Nanobody substitutions against an iridescent virus protein

The target is the GIY-YIG domain of uncharacterized protein 019R from Invertebrate iridescent virus 6.

Target sequence: KIGYIYAIENNLNDEVYIGSTLRTIEERFSEHKASARRRPTCTFHKFMSLHGIEHFKIIELKKIEVNSFFELQALEESYIRDYGSLNTI

Starting nanobody, numbered sequentially like the target: QVQLVESGGGLVQPGGSLRLSCAASGSGGRLIEAGWYRQAPGEQRESVASMIGDSVTIYADSVKGRFTISRDNAKNTVALQMNSLKPEDTAVYYCHAIIHSSRRIYNYWGQGTQVTVSS

Predicted starting complex, target first:
């Protein structure tokens, strides 16, 4: 399977959200934006909703072949621990 | 701006070893990831080895146990030790870095260094 690790940056500060997906990062970004509009329950979606989704951009950090979804999640956690400042609630 | 310069490529016999080095210079930010990619003729560029931050390493299955990535933060260098080289390792090897600076995340690439494994 091909998985992706991505970052979502913004033009307001140096905070970053880290995520992963087995789909395209563009599809995943659309899901984040929809959540921020309709149901902003986590810190990241609340931040997007408060400041406006147009201030955010998604960027690919890693494209990697993985054997399972759990392998991708483990890799994602490595990035979150050091760089996912908007991932903590 | 960050500039990446590779060195250490060359011609080597099967079973031999090479050590690639990548030096980074210029204005930097916070390093997210550094690593090595390779591209053989007619193939897509593929990830070979990466280091996330200071501790987590990722290797392509084809190089596990033979290649080792390391980083010297004092010298701003990333190295790839390549042992037990095979003809299939022949490719141009590229240094790669992802850096977070001034609210933006940037990808930087070196110009590449040729590695040829042949008798």

All structures and binding outcomes here are computational estimates, and none has been measured.

The first candidate changes nanobody Leu31 to Arg and Ile32 to Tyr in CDR1, and Ile98 to Leu in CDR3. Leu31's backbone hydrogen-bonds to target Tyr83, Ile32 rests against target Tyr79 and Tyr83, and Ile98 meets target Leu61. Binding-wise, the variant is predicted to be impaired. No reliable pose emerges, though the isoleucines' shapes may matter. The start remains the working design.

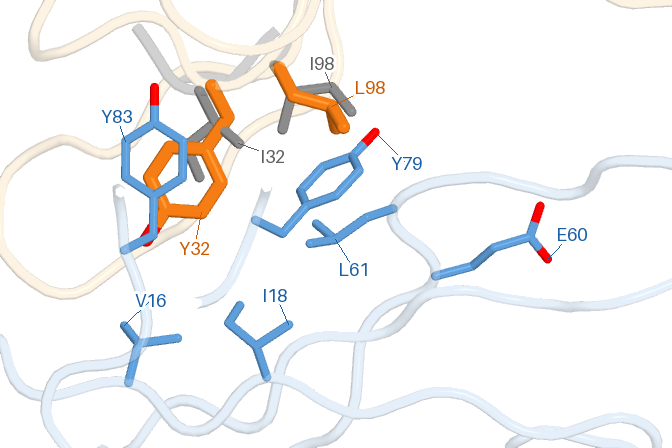
Ile32 to Tyr and Ile98 to Leu near target Leu61, Tyr79 and Tyr83, with old side chains gray, new ones orange and target residues blue. The close-ups each come from a single predicted structure, whose polar contacts are dashed; only those that persist from model to model count as bonds in the text.

Next come Ile32 to Leu, Ile98 to Pro and, in CDR2, Gly53 to Pro. The glycine only grazes target Tyr83. Together they greatly reduce predicted binding. The pose is uncertain, but proline restricts the backbone and could distort either loop.

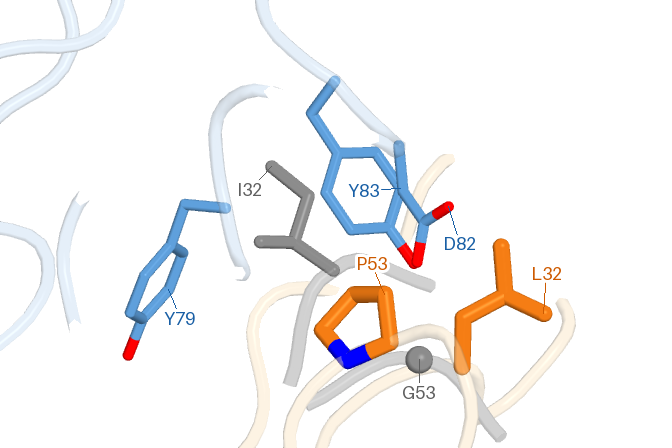
Gly53 to Pro and Ile32 to Leu, overlaid on the earlier pose, near target Tyr79, Asp82 and Tyr83.

Ile32 to Ala and Gly53 to Met accompany Arg104 to Gln and Ile105 to Val in CDR3. Arg104 lies near the like-charged target Lys57, while Ile105 touches target Val16 and Ile59 and bonds to Glu9 through its backbone. The computed call is much weaker binding. The model cannot place this variant, but shrinking both isoleucines plausibly costs hydrophobic contact.

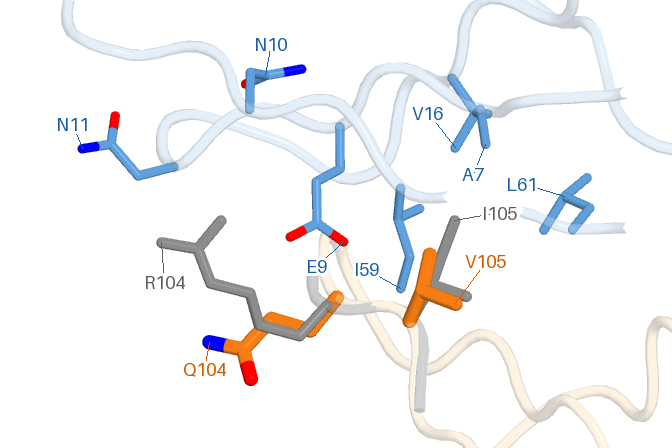
Ile105 to Val and Arg104 to Gln, overlaid on the earlier pose, near target Glu9, Val16 and Ile59.

Another candidate combines Ile32 to Leu, Glu33 to Asp and Ile105 to Tyr. Glu33, in CDR1, forms a salt bridge with target Lys62 and a hydrogen bond with target Tyr79. These changes sharply decrease predicted affinity. New contacts are unresolved, though the shorter aspartate may fall short of those partners.

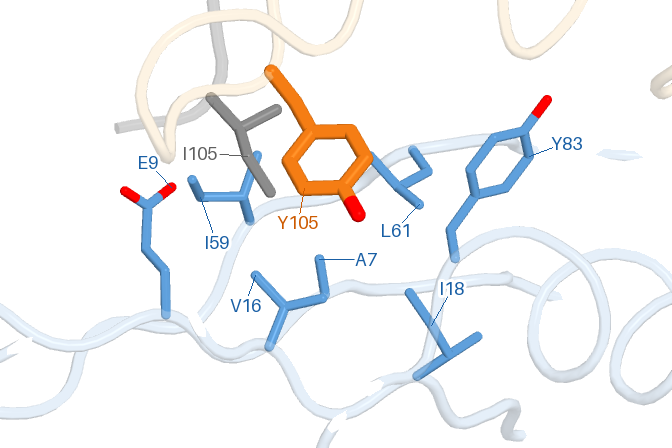
Ile105 to Tyr near target Glu9, Val16 and Ile59.

Ile58 to Leu in CDR2 joins Arg103 to Glu and Arg104 to Ala in CDR3. Ile58 touches target Leu75, and Arg103 lies along the target loop from Asn11 to Asp14, with a backbone hydrogen bond to Asp14. Modelled binding comes out far weaker. There is no dependable pose, but glutamate could repel target Asp14.

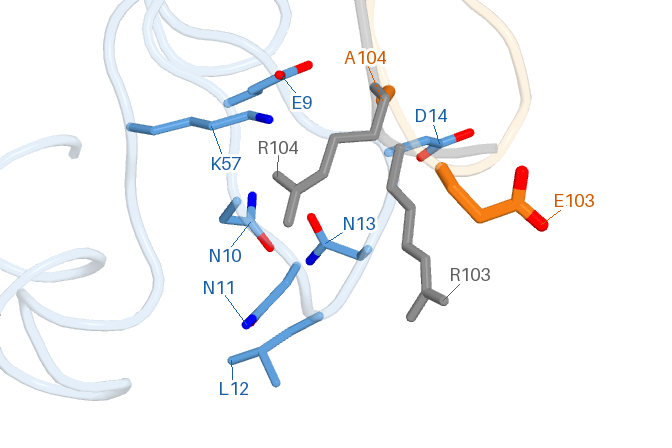
Arg103 to Glu and Arg104 to Ala near target Glu9, Asp14 and Lys57.

Ile32 to Leu now comes with Ser50 to Phe and Ser102 to Gly. Ser50, in CDR2, hydrogen-bonds to target Lys62, and Ser102, in CDR3, brushes target Asp14. The set is a large predicted loss, with no settled pose. Phenylalanine cannot make serine's bond and may crowd the lysine.

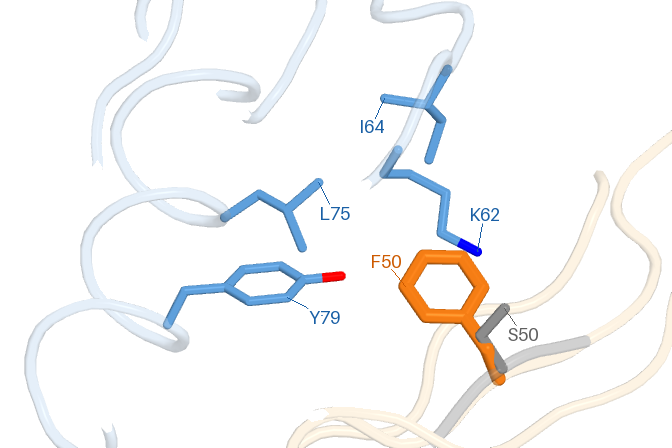
Ser50 to Phe near target Lys62, Leu75 and Tyr79.

Leu31 to Ile, Ile98 to Tyr and Ile105 to Asn alter contacts with target Tyr83, Leu61, and Val16 and Ile59, respectively. The variant's predicted binding is severely impaired. Its placement is unclear, but a bulky ring and a polar amide may suit these aliphatic target residues poorly.

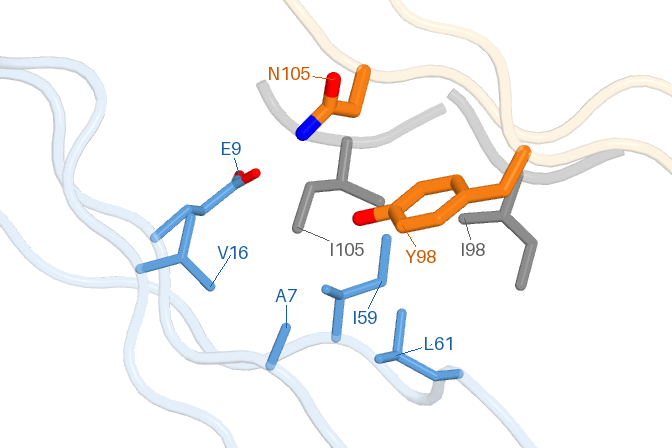
Ile105 to Asn and Ile98 to Tyr, overlaid on the earlier pose, near target Val16, Ile59 and Leu61.

The next substitutions are Arg30 to Ser, Gly53 to Tyr and Ser102 to Pro. Arg30, in CDR1, lies against target Tyr83 and hydrogen-bonds to the backbone of target Asp82. They greatly reduce computed binding and yield no trustworthy pose. Serine may lack the reach for those contacts. The working design is still the start.

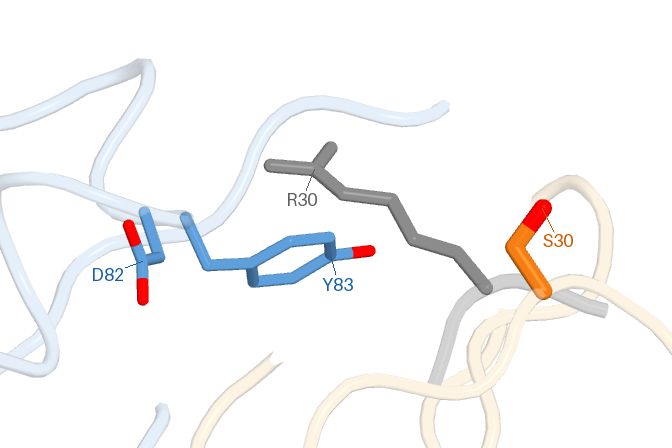
Arg30 to Ser near target Asp82 and Tyr83.

Val56 to Thr in CDR2 joins Arg103 to Phe and Asn107 to His in CDR3. Val56 touches target Ser78, Arg103 follows the target's Asn11 loop, and Asn107 skims target Ile59 and Glu60. The predicted call is a large improvement, and this becomes the working design. Threonine keeps valine's shape while adding hydrogen bonds to target Ser78 and Arg81. His107 contacts target Ile59 and Leu61 and bonds to Glu60's backbone. Phe103 covers the same loop without the backbone bond. The new polar contacts may explain the gain, though no substitution is isolated.

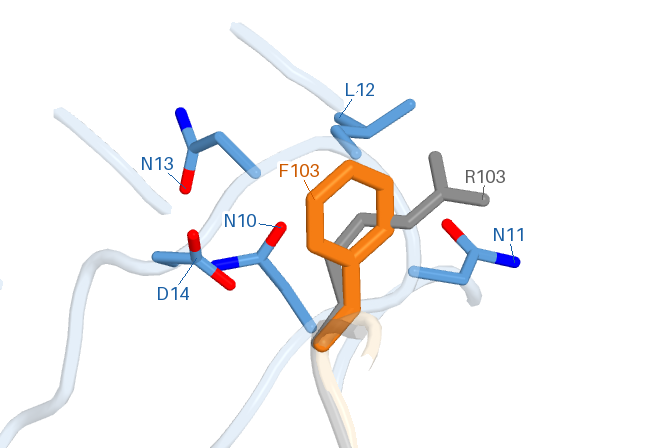
Arg103 to Phe beside target Asn11, Leu12, Asn13 and Asp14.

Within CDR2 come Ile52 to Arg, Ser55 to Lys and Ile58 to Trp. Ile52 rests on target Ser78 and Tyr79, Ser55 grazes target Arg81, and Ile58 now meets target Lys62 and Leu75. Predicted affinity is essentially unaltered, so none is kept. Arg52 adds a hydrogen bond to target Ser78, Lys55 finds no steady partner, and Trp58 shifts to target Ile64. Lost packing at nanobody Ile32, Thr56 and His107 may offset any benefit.

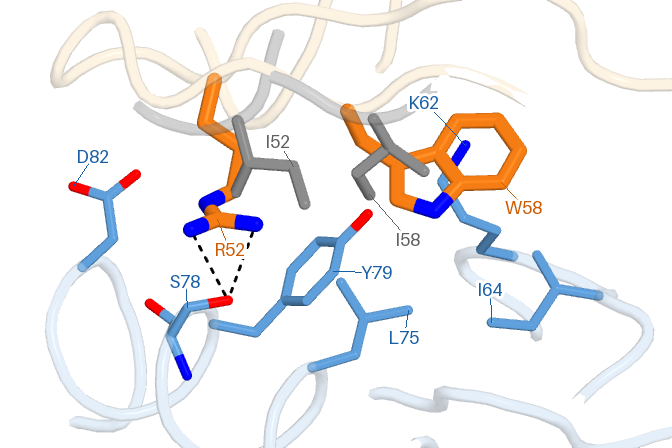
Ile52 to Arg and Ile58 to Trp near target Ile64, Leu75, Ser78 and Tyr79.

Ile58 to Val trims the residue against target Lys62 and Leu75, alongside Ala34 to Ser in CDR1 and Ser102 to Asn and Tyr106 to Arg in CDR3, where the old residues lack steady target contacts. Modelled binding comes out stronger, and all are carried into the working design. Val58 only brushes target Ile64 and Leu75, the others still lack partners, and His107 loses target Ile59. The contacts do not explain this gain.

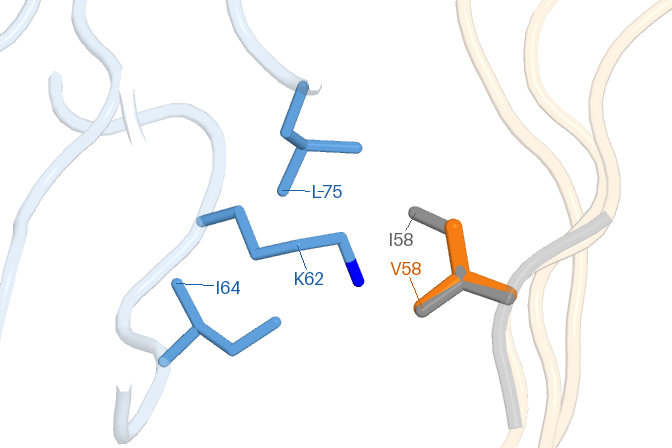
Ile58 to Val near target Lys62, Ile64 and Leu75.

Gly53 to Val and Asp54 to Tyr replace CDR2 residues that graze target Asp82, while Phe103 to Ser replaces the ring on the target's Asn11 loop. This is a predicted loss. Val53 meets target Asp82, Tyr54 has no steady partner, and Ser103 trades packing for hydrogen bonds to target Asn13 and Asp14. Nanobody His100 gains target Tyr83, but the bonds from Leu31 to Tyr83 and Thr56 to Arg81 disappear. The new contacts apparently fail to compensate.

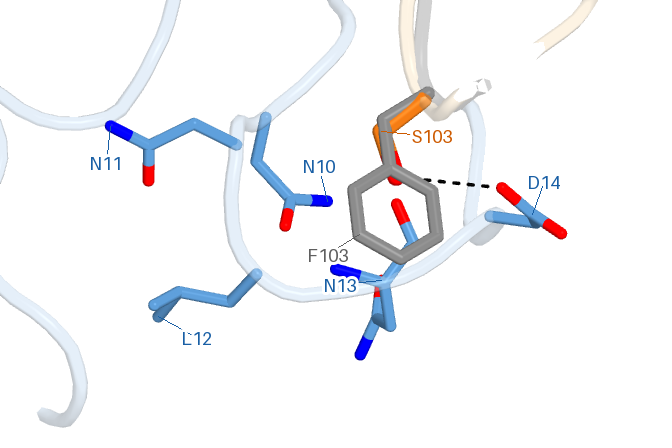
Phe103 to Ser beside target Asn11, Leu12, Asn13 and Asp14.

Ile32 to Val, Ser55 to Gln, Ile98 to Gln and His107 to Phe follow. The old residues touch the target's Tyr79 and Tyr83, its Arg81 (lightly), its Leu61, and its Leu61 and Glu60 backbone, respectively. Predicted binding is impaired. Most contacts persist, and Gln98 adds a bond to target Leu61's backbone. However, Phe107 cannot make histidine's hydrogen bond, and Ile105 moves from target Val16 to Leu61, either of which may contribute.

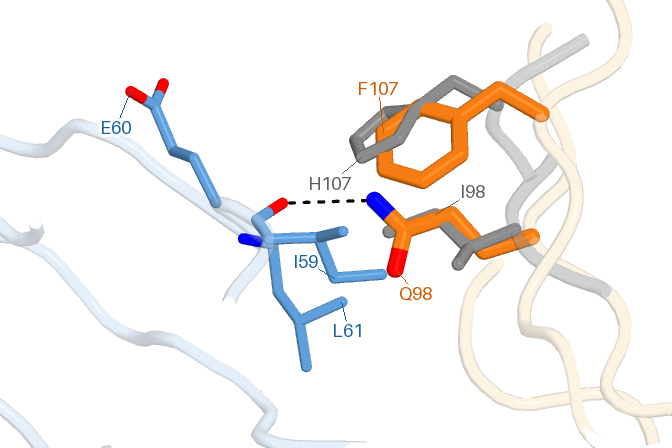
His107 to Phe and Ile98 to Gln near target Ile59, Glu60 and Leu61.

Asp54 to Arg and Ser55 to Arg, at positions skimming target Asp82 and Arg81, accompany Ser101 to Ala, a CDR3 position without steady contact, and Phe103 to Arg on the target's Asn11 loop. The predicted effect is essentially nothing, and the working design stays. Arg54's backbone bonds to target Asp82, Arg55 approaches the like-charged Arg81, and Arg103 covers Asn11 to Asn13. This hints that phenylalanine was not essential to the earlier gain.

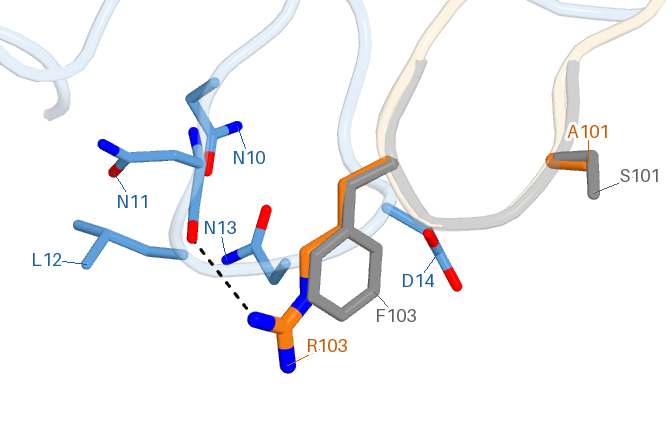
Phe103 to Arg and Ser101 to Ala near the target loop from Asn10 to Asp14.

Ser55 to Arg and Ser101 to Ala recur, now with Phe103 to Tyr on the same target loop. The computed call is unchanged binding, and nothing is adopted. Arg55 again nears target Arg81, while Tyr103 keeps phenylalanine's contacts, suggesting that either ring serves.

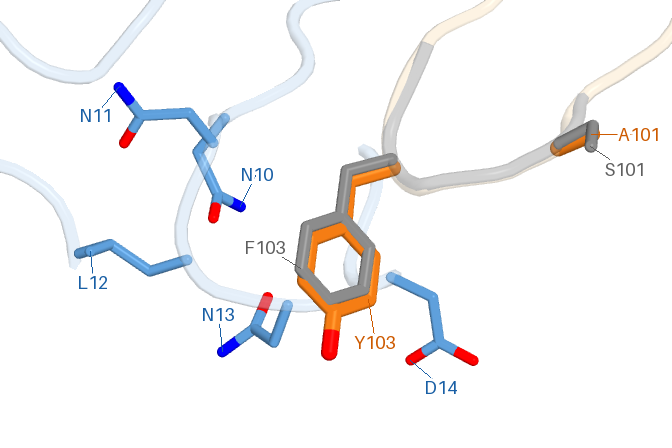
Phe103 to Tyr and Ser101 to Ala near the target loop from Asn10 to Asp14.

Ile52 to Val, at target Ser78 and Tyr79, joins Phe103 to Asp, Arg104 to His and Ile105 to Val. In the working design, Phe103 spans the target loop, Arg104 forms a salt bridge with target Glu9, and Ile105 covers target Val16 and Ile59. Predicted affinity decreases sharply. Val52 keeps its contacts, but Asp103 retains only target Asn11, His104 loses the bridge, and Val105 keeps only its backbone bond. Although nanobody Arg106 picks up Glu9, lost packing and an acid near target Asp14 probably outweigh that.

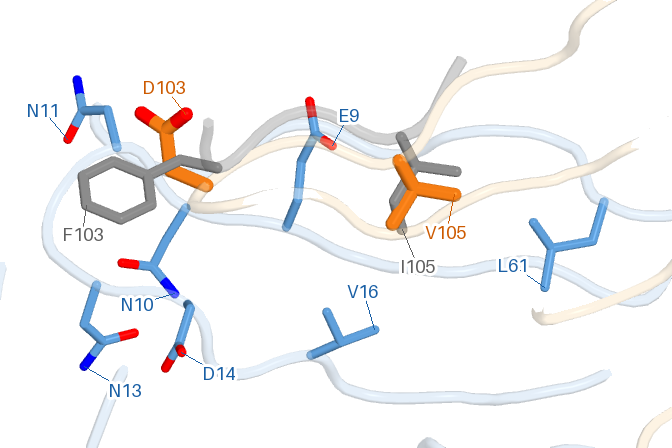
Phe103 to Asp and Ile105 to Val near target Glu9, Asn11, Asp14 and Val16.

Leu31 to Phe and Ile32 to Pro alter the residues at target Tyr79 and Tyr83, with Phe103 to Leu on the target's Asn11 loop. Modelled binding comes out weaker. Phe31 preserves the backbone bond, but Pro32 loses target Tyr79 and Leu103 loses target Leu12. Reduced coverage is a plausible cause.

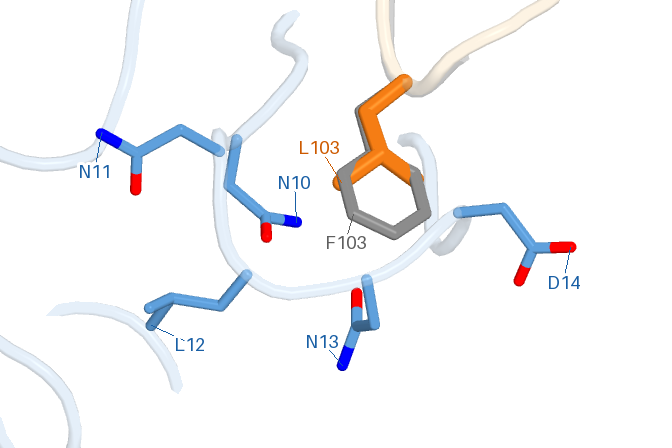
Phe103 to Leu beside target Asn11, Leu12, Asn13 and Asp14.

Ile32 to Arg, Asp54 to Phe, Phe103 to Glu and Arg104 to Thr replace residues at the target's Tyr79 and Tyr83, Asp82, Asn11 loop and Glu9, respectively. The combination is a large predicted loss. No credible pose results, but CDR3 becomes more negative opposite target Glu9 and Asp14, which may be unfavorable.

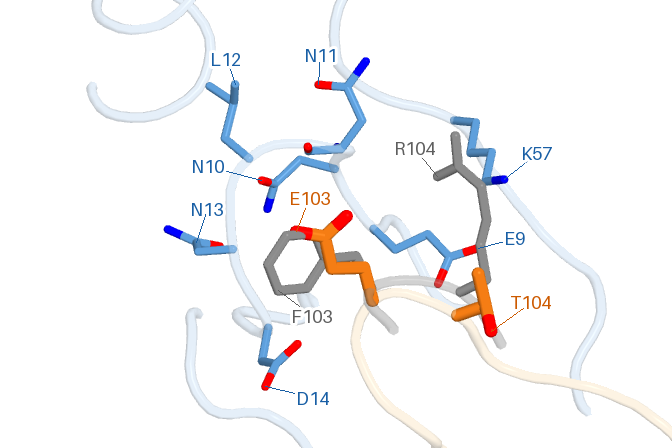
Phe103 to Glu and Arg104 to Thr near target Glu9, Asp14 and Lys57.

The best design overall carries Ala34 to Ser, Val56 to Thr, Ile58 to Val, Ser102 to Asn, Arg103 to Phe, Tyr106 to Arg and Asn107 to His. It has a confidently modelled interface and is predicted to bind far better than the start.

Its sequence: QVQLVESGGGLVQPGGSLRLSCAASGSGGRLIESGWYRQAPGEQRESVASMIGDSTTVYADSVKGRFTISRDNAKNTVALQMNSLKPEDTAVYYCHAIIHSNFRIRHYWGQGTQVTVSS

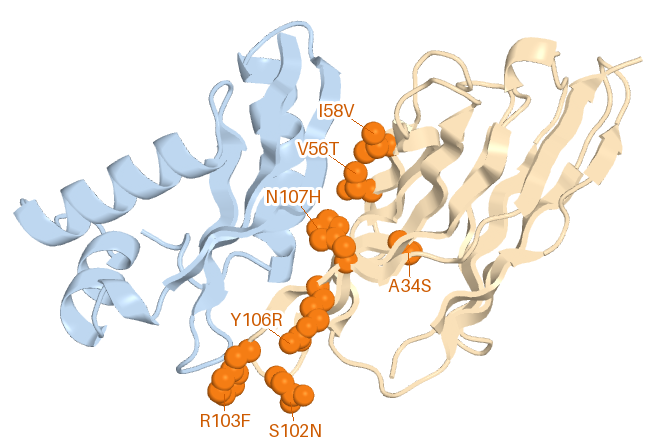
The whole final complex, with the target pale blue, the nanobody pale orange and side chains that differ from the start as orange spheres.

Because substitutions came in groups, each preference is an inference. Along the target's helical face, the predictions favor nanobody Arg30 and Ile32 against Tyr83, Ile32 and Ile52 against Tyr79, and a small hydroxyl-bearing Thr56 for Ser78 and Arg81. Target Lys62 pairs with nanobody Glu33 and Ser50. On the target's strands, they favor Ile98 at Leu61, Ile105 at Val16 and Ile59, Arg104 at Glu9, and His107 bonding to Glu60's backbone. Position 103 suits a long or aromatic side chain, such as Phe, Tyr or Arg, across target Asn11 to Asp14.

The predictions disfavor acids at nanobody position 103 and replacements of Ile32, Gly53, Ile98, Arg104 or Ile105. Every candidate making one of those changes is computed to bind worse, even when the swap looks conservative.